Interviewer: What is the target?

Designer: It is YceD, the large ribosomal RNA subunit accumulation protein from Thioalkalivibrio, or possibly one domain of it. The binder is a nanobody.

Interviewer: The target sequence is MTRIPVSLDPFLPRALNQRWEGDYSAKDLPRVAAAARGADVTVHAALTIVKGALGEIRLRGTIEGSVGQQCQRCLQPMRWQFRLAPDVALVRPGVPSADLGAGEETVEVEEDGLFRPAGFVEDEILLAWPLSPRHEDCSAGHGREFEPGAVSAEESPFAVLKGMRKGTS

The starting nanobody is QVQLAETGGGLVQPGGARTLSCAASESVSSLFAIGWYRQAPGKPRELVAEIYSDGTEYYGDSLKGRFTISRDNAANTVNLQMNNLAPEDTALYYCNAGPDLDAEQPEYWGQGTQVTVSS

Predicted complex (target, then binder):
């Protein structure tokens, strides 16, 4: 009951108001693991499906954890810690979202009608991924400033690392 | 594997009442969801009522107020009390159990019991 399902139909009445909670490992989140380049990943998610004020199906909860990173200022290990609070409308594939109002965040379920929480958790983490991770209080200096370069083909939130401007010193 | 057996179907007069019973091979209190669907000829199967492991009940929109679902842990059954029956309630009634919310896990169905409301 308390484990997050691998997949579910969020539009069935039995999904409403059920609370799911569990931990994800790097192997459960392969896109996050790839972005972390093999560093340690810890993620805890607590999610529920509720009916919104317009009768729409909403996914709400928390996604929190940490990912090992390399500080882009001092080049020493660090941990990026996060606490995300998603609140999105779940919609069937190909259904226009205009009925939910302007600016409403929606997530389409997959073509088979199923929602897969692990993929959603990955998307939320990757969207929040820091462009240039740094210690909050890093006493070590760094030799150059990083910035996004001309990375024209990259859709990844990590394109800034590939496009870093080469410093002249 | 969950086995489900429905009883209580038959002929009933308009305005009458009938109780359907679903016996389960596993404890009904341990199943995530167990309840009743129905299917009239030429129509899609529709949810009538479900009871969840936390005791919460769900009823189809058009059926609320006339039908009551209950769990009998001593008899290990889930019962559907149907009142004020009308010809449109004529259908094959199926017991359904979803032991887990995870869609990777199978749902289980009974063979169904026919309820016929005479015209």
């Amino acid at each position: 009951m308390t484990r997050i399902p691998v997949s579910l139909d969020p539009f069935l009445p039995r999904a409403l108001n059920q609370r799911w909670e569990g931990d994800y490992s790097a192997k459960d989140l392969p896109r996050v693991a790839a972005a972390a380049r093999g560093a340690d990943v810890t993620v805890h998610a607590a999610l529920t499906i509720v009916k919104g004020a317009l009768g729409e199906i909403r996914l709400r909860g928390t996604i929190e954890g940490s990912v090992g990173q390399q500080c882009q200022r001092c080049l020493q290990p660090m941990r990026w810690q996060f606490r995300l609070a998603p609140d999105v409308a779940l919609v069937r594939p190909g259904v226009p979202s205009a009925d939910l109002g302007a600016g409403e965040e929606t997530v389409e379920v997959e073509e088979d009608g199923l929602f897969r929480p692990a993929g959603f958790v990955e998307d939320e983490i990757l969207l929040a991924w820091p462009l240039s991770p740094r210690h909050e209080d890093c006493s070590a200096g760094h030799g150059r400033e990083f910035e996004p370069g001309a990375v024209s083909a990259e859709e990844s939130p990590f394109a800034v690392l590939k496009g870093m401007r080469k410093g002249t010193s | 594997q969950v086995q489900l057996a429905e009883t209580g179907g038959g002929l009933v007069q308009p305005g009458g009442a009938r109780t359907l019973s679903c016996a389960a091979s596993e404890s009904v209190s341990s199943l995530f969801a167990i309840g009743w669907y129905r299917q009239a000829p030429g129509k899609p199967r529709e949810l009538v009522a479900e009871i969840y492991s936390d005791g919460t009940e769900y009823y189809g929109d058009s059926l609320k107020g006339r039908f009551t679902i209950s769990r009998d842990n001593a008899a290990n059954t889930v019962n559907l009390q149907m009142n004020n029956l009308a010809p449109e309630d004529t259908a094959l009634y199926y017991c359904n159990a979803g032991p887990d919310l995870d869609a990777e896990q199978p749902e289980y169905w009974g063979q169904g019991t026919q309820v016929t409301v005479s015209s």

Where is the site?

Designer: It spans the target's loop residues Pro5 to Asp9, Leu16 and Leu114, helical Pro13 to Ala15, and strand residues Gln18 and Trp20. Numbering is sequential along each chain, with no antibody scheme. Every structure and binding verdict here is computed rather than measured.

Interviewer: Each candidate modifies the parent, the best design so far. What does E57T+G98N do?

Designer: Glu57 in CDR2 has no steady contact, and Gly98 in CDR3 grazes the target's Arg14. The pair is predicted to boost binding greatly and becomes the parent. The contacts don't explain why: Thr57 and Asn98 touch as little as their predecessors, while the binder's Asn96 and Glu107 lose their bonds to Arg14. Replacing a flexible glycine may steady the loop.

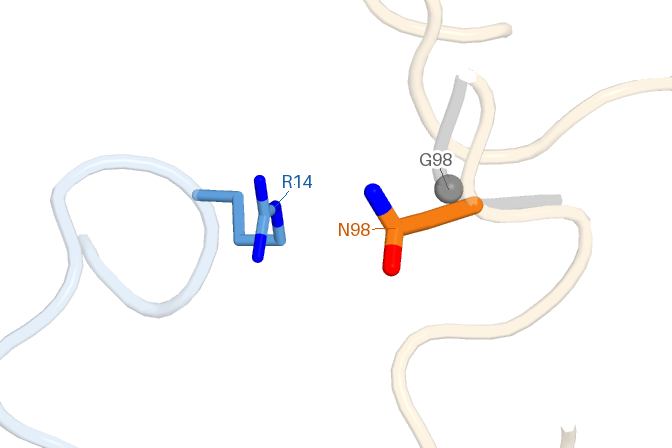
G98N is shown near the target's Arg14, with the old side chain gray, the new one orange and target residues blue. Throughout, dashed lines are the polar contacts of just the one model drawn; the discussion ignores those that don't recur across predictions.

Interviewer: And A33S+Y58E+L101K?

Designer: Ala33 in CDR1 brushes the target's Arg14, Tyr58 in CDR2 lies against Pro13, and Leu101 in CDR3 meets Leu8, Arg14 and Trp20. This candidate scores far below the parent, with no reliable pose. Putting charges against largely nonpolar surfaces is a plausible cause.

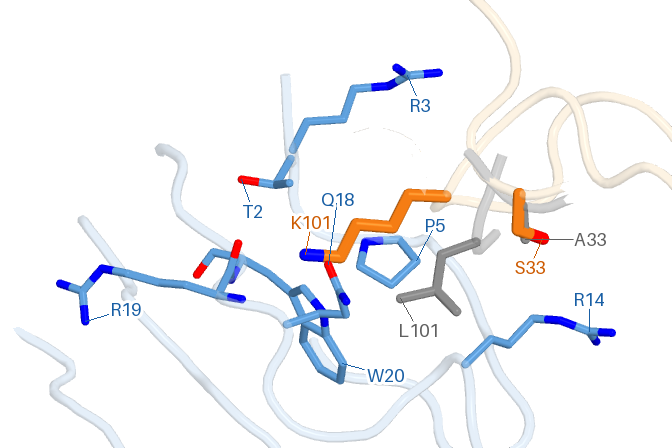
L101K and A33S are laid onto the parent's pose, near the target's Arg14, Gln18 and Trp20.

Interviewer: What about Y52V+Y58W+A103T?

Designer: Tyr52 in CDR2 rests on the target's Arg14, and Tyr58 on Pro13. Ala103 in CDR3 pairs backbones with Ser7 and touches Leu114. The candidate is predicted to bind more tightly, so all three replacements carry forward.

Val52 still meets Arg14. Trp58 hydrogen-bonds to the backbone of Pro13 and extends its packing to Leu16. Thr103 keeps the backbone pairing, adds hydrogen bonds to Ser7 and packs against Leu8 and Leu114. The binder's Asp54 also gains a hydrogen bond to Gln18, and Asn98 one to Arg14. Tryptophan and threonine each combine a polar group with nonpolar surface, which probably suits these mixed patches, though the credit can't be divided.

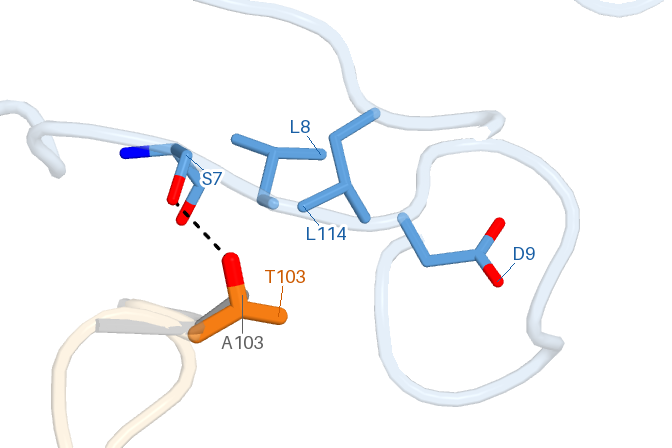
A103T is shown beside the target's Ser7, Leu8, Asp9 and Leu114.

Interviewer: How does E50T+N98W+L101K fare?

Designer: Glu50 in CDR2 forms a salt bridge with the target's Arg14, Asn98 hydrogen-bonds to that arginine, and Leu101 sits against Leu8, Ala15 and Trp20. Predicted binding is much weaker, and no dependable pose emerges. Arg14 probably loses polar partners, and lysine again occupies a greasy spot.

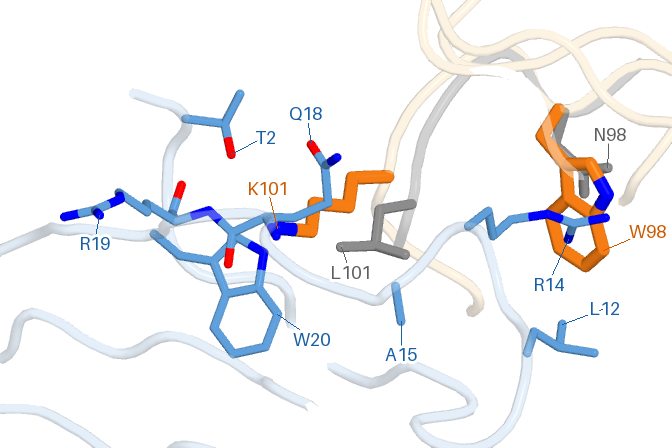
L101K and N98W are laid onto the parent's pose, near the target's Arg14, Ala15 and Trp20.

Interviewer: What happens with N96R+D102E?

Designer: Both are in CDR3. Asn96 skims the target's Arg14, while Asp102 packs against Pro5 and Val6 and hydrogen-bonds to the backbone of Val6 and Ser7. The pair is predicted to weaken binding sharply, and its placement is uncertain. Arg96 might repel Arg14, and the longer glutamate might overshoot the backbone.

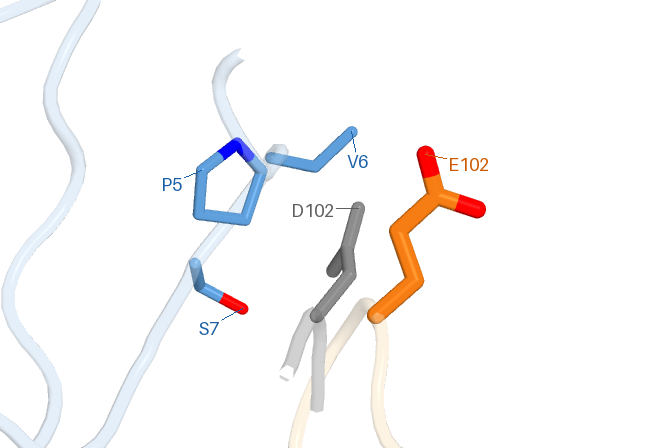
D102E is shown with the target's Pro5, Val6 and Ser7.

Interviewer: And restoring starting residues with V52Y+W58Y+N98G?

Designer: Val52 and Asn98 contact the target's Arg14, and Trp58 covers Pro13 and Leu16. The candidate scores far below the parent and lacks a trustworthy pose. It retains Thr57 and Thr103, so those apparently cannot sustain the gains alone.

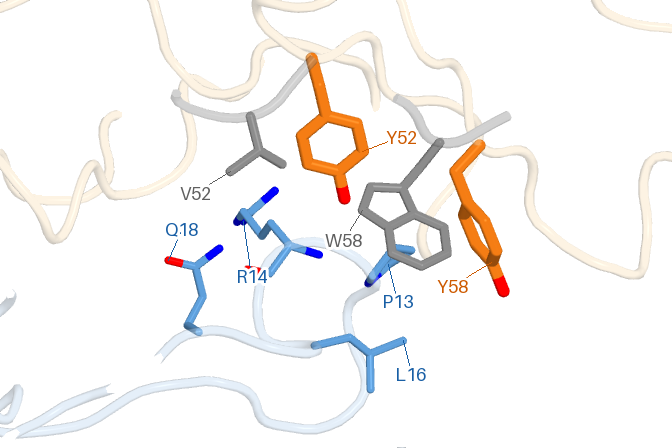
W58Y and V52Y are shown with the target's Pro13, Arg14, Leu16 and Gln18.

Interviewer: What does F32L+L101F do?

Designer: Phe32 in CDR1 leans on the target's Arg14 and Gln18, and Leu101 on Leu8, Ala15 and Trp20. The exchange is predicted to diminish binding greatly. Leu32 has no lasting contact, and Phe101 keeps Trp20 but trades Leu8 and Ala15 for Arg14 and Gln18. The binder's framework Tyr37 loses its hydrogen bond to Arg14. Shape seems to matter here as well as hydrophobicity.

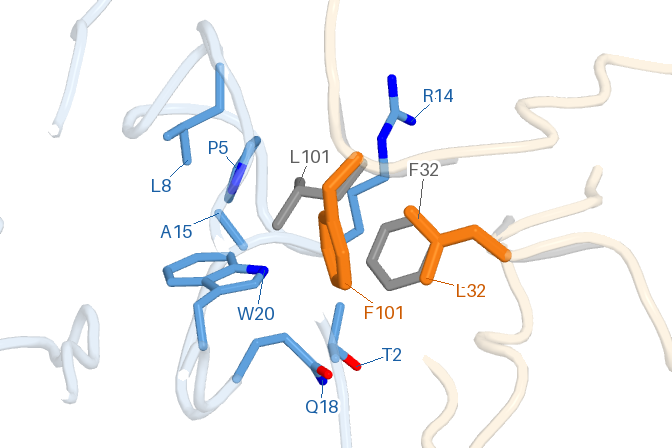
L101F and F32L are shown with the target's Leu8, Arg14, Ala15, Gln18 and Trp20.

Interviewer: How about F32L+V52I+W58Q?

Designer: Phe32 and Val52 both touch the target's Arg14, and Trp58 engages Pro13 and Leu16. This one is predicted to bind more weakly. Leu32 keeps the phenylalanine's partners this time, and Ile52 adds Pro13, but Gln58 gives up Leu16 and the backbone hydrogen bond. The binder's Asp54 and Glu104 lose hydrogen bonds too. Losing the broad indole ring may contribute.

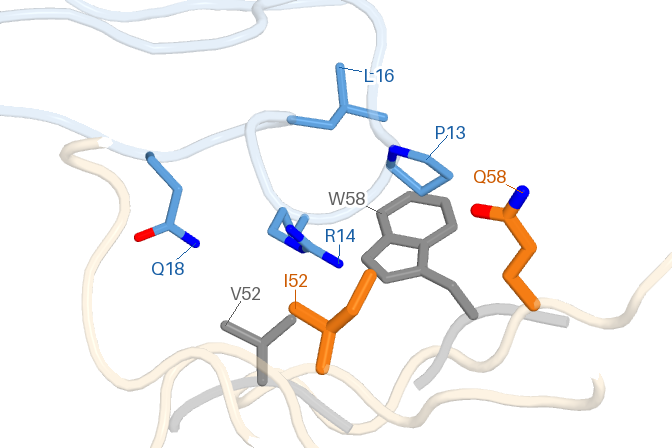
W58Q and V52I are shown with the target's Pro13, Arg14, Leu16 and Gln18.

Interviewer: And A33M+D54N+T103Q?

Designer: Ala33 packs against the target's Arg14, Asp54 in CDR2 hydrogen-bonds to Gln18, and Thr103 bonds to Ser7. The result scores far below the parent. Met33 still meets Arg14, but Asn54 only grazes Gln18. Gln103 keeps the backbone pairing and packing without threonine's extra hydrogen bonds, which suggests that a short hydroxyl side chain fits Ser7 better.

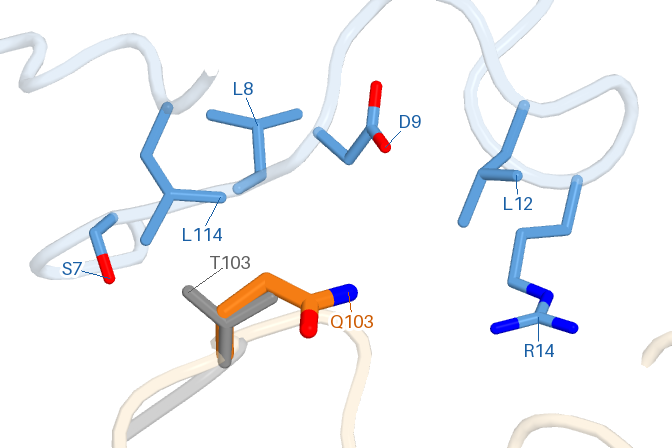
T103Q is shown with the target's Ser7, Leu8, Asp9 and Leu114.

Interviewer: What comes of F32M+L101F+E104M?

Designer: Phe32 and Leu101 have their usual partners, and Glu104 in CDR3 touches the target's Val6 and hydrogen-bonds to Ser7. The model predicts much weaker binding. Met32 loses Gln18, Met104 loses Ser7, and Phe101 again leaves Leu8 and Ala15. That repeat suggests the ring fits poorly where leucine sits.

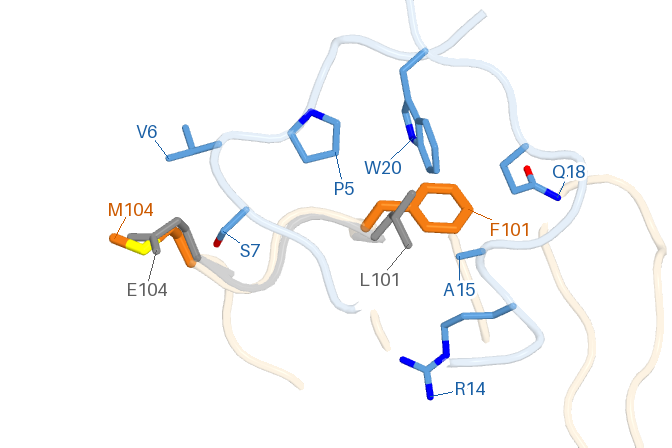
L101F and E104M are shown with the target's Val6, Ser7, Arg14, Gln18 and Trp20.

Interviewer: And F32N+E104L?

Designer: Phe32 contacts the target's Arg14 and Gln18, and Glu104 its Val6 and Ser7. The pair is predicted to diminish binding, and the pose shifts. Leu104 pairs backbones with Ser7 and Asp9 and packs against Leu8, Leu12, Arg14 and Ala15. However, Asn32 hardly reaches Arg14, the binder's Tyr37 and Val52 let go of it, and Asp54 releases Gln18. The new contacts apparently don't repay those losses.

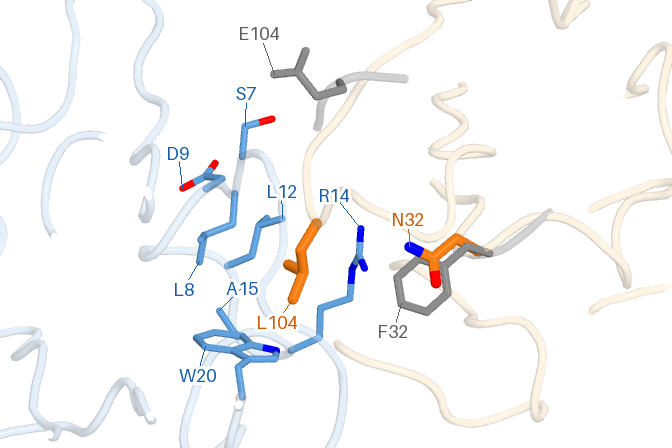
E104L and F32N are shown with the parent laid onto the new pose, near the target's Ser7, Leu8, Asp9 and Arg14.

Interviewer: What does V52Y+E104Y do?

Designer: Val52 rests on the target's Arg14, and Glu104 hydrogen-bonds to Ser7. This candidate is predicted to bind far more weakly. Tyr104 packs against Val6 and Ser7 without that bond. Tyr52 gains a hydrogen bond to the backbone of Arg14, but the binder's Asp54 loses Gln18, and Trp58 loses Leu16 and its bond to Pro13. Tyrosine's bulk may disturb its CDR2 neighbors.

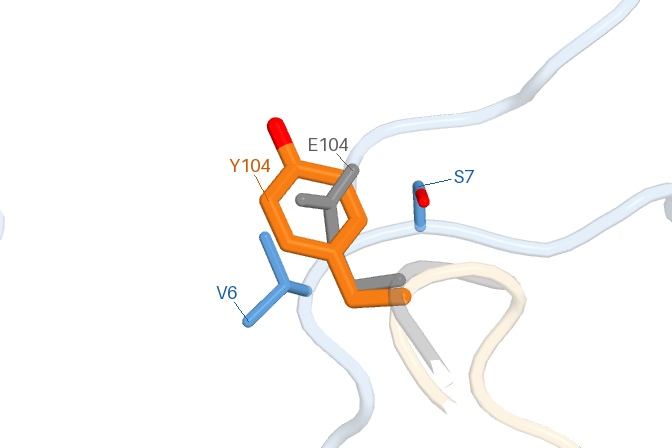
E104Y is shown with the target's Val6 and Ser7.

Interviewer: How does E50S+W58V compare?

Designer: Glu50 supplies the salt bridge to the target's Arg14, and Trp58 the cover over Pro13 and Leu16. The candidate scores far below the parent, without a credible pose. These small side chains probably supply neither the charge nor the reach.

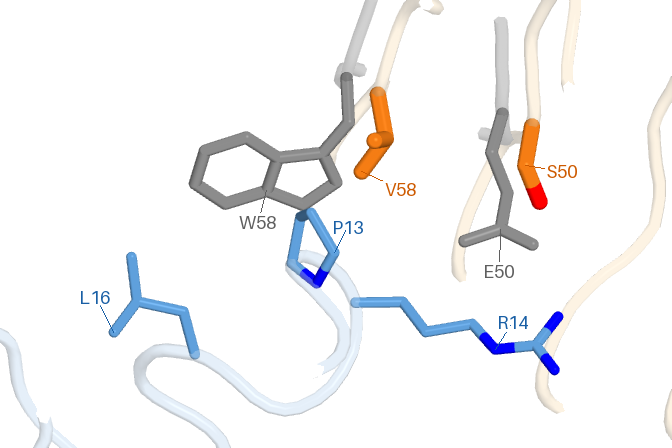
W58V and E50S are shown with the target's Pro13, Arg14 and Leu16.

Interviewer: What about D102N+E104S?

Designer: Asp102 bonds to the target's backbone at Val6 and Ser7, and Glu104 to Ser7. Together the replacements are predicted to weaken binding greatly. Asn102 keeps the aspartate's contacts, while Ser104 only brushes Val6 and Ser7. Serine may be too short, and removing both negative charges may also matter.

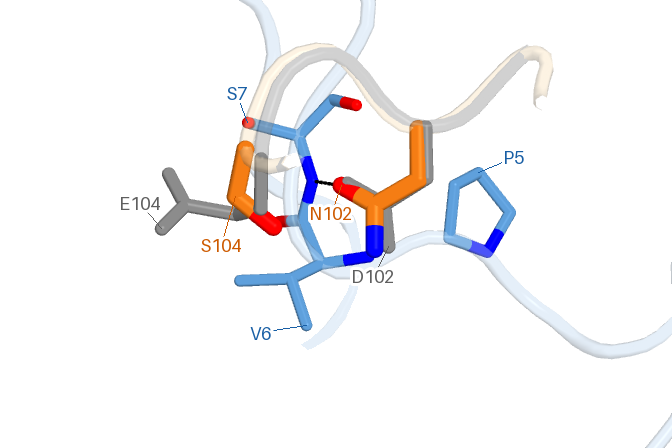
D102N and E104S are shown with the target's Pro5, Val6 and Ser7.

Interviewer: And A33T+D54N+E104S?

Designer: Ala33 meets the target's Arg14, Asp54 bonds to Gln18, and Glu104 to Ser7. This one scores below the parent. Thr33 retains Arg14, Asn54 again scarcely touches Gln18, and Ser104 keeps only Val6. The binder's Trp58 and Asn98 also lose hydrogen bonds, so a thinner polar network is the likely cost.

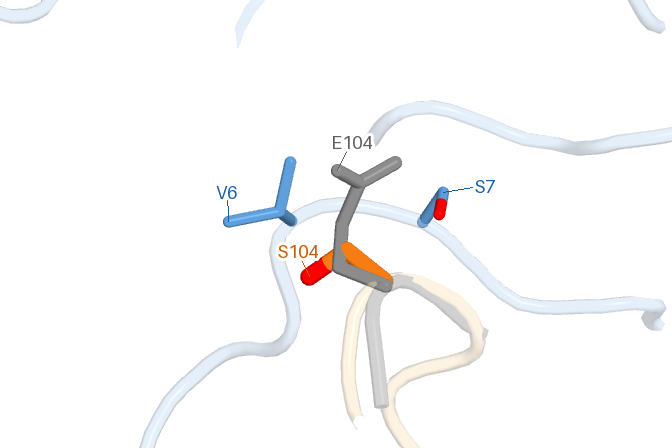
E104S is shown with the target's Val6 and Ser7.

Interviewer: What happens with D102Y+T103D?

Designer: Asp102 and Thr103 both hydrogen-bond along the target's Val6 and Ser7 stretch. Predicted binding is far weaker, with no convincing pose. Tyrosine may crowd that backbone, and Asp103 would bring a charge beside Leu8 and Leu114.

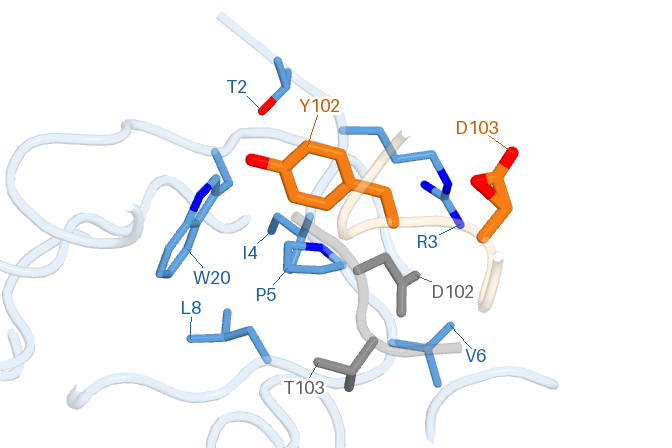
D102Y and T103D are laid onto the parent's pose, near the target's Pro5, Val6, Leu8 and Trp20.

Interviewer: Which design is best overall?

Designer: The one carrying Y52V+E57T+Y58W+G98N+A103T. It is predicted to bind far more tightly than the start, with a confidently modelled interface.

Its sequence is QVQLAETGGGLVQPGGARTLSCAASESVSSLFAIGWYRQAPGKPRELVAEIVSDGTTWYGDSLKGRFTISRDNAANTVNLQMNNLAPEDTALYYCNANPDLDTEQPEYWGQGTQVTVSS

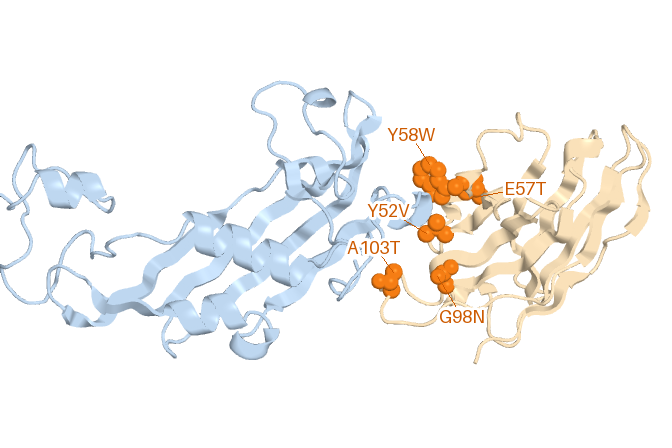
The whole final complex shows the target in pale blue and the binder in pale orange, with side chains that differ from the start as orange spheres.

Interviewer: So what does this target want from a binder?

Designer: The predictions favor surrounding the target's Arg14 with an acid at binder position 50, hydrogen-bonding Tyr37 and Asn98, and packing from Phe32, Ala33 and a compact Val52. They favor tryptophan at 58 over the target's Pro13 and Leu16, and aspartate at 54 facing its Gln18. In CDR3, they favor leucine at 101 against the target's Leu8, Ala15 and Trp20, followed by Asp102, Thr103 and Glu104 bonding along its Val6 and Ser7.

They disfavor removing those acids, adding positive charge near Arg14, shrinking binder residues 32 or 58, and placing lysine or phenylalanine at 101. Since every candidate combines replacements, each single preference remains an inference.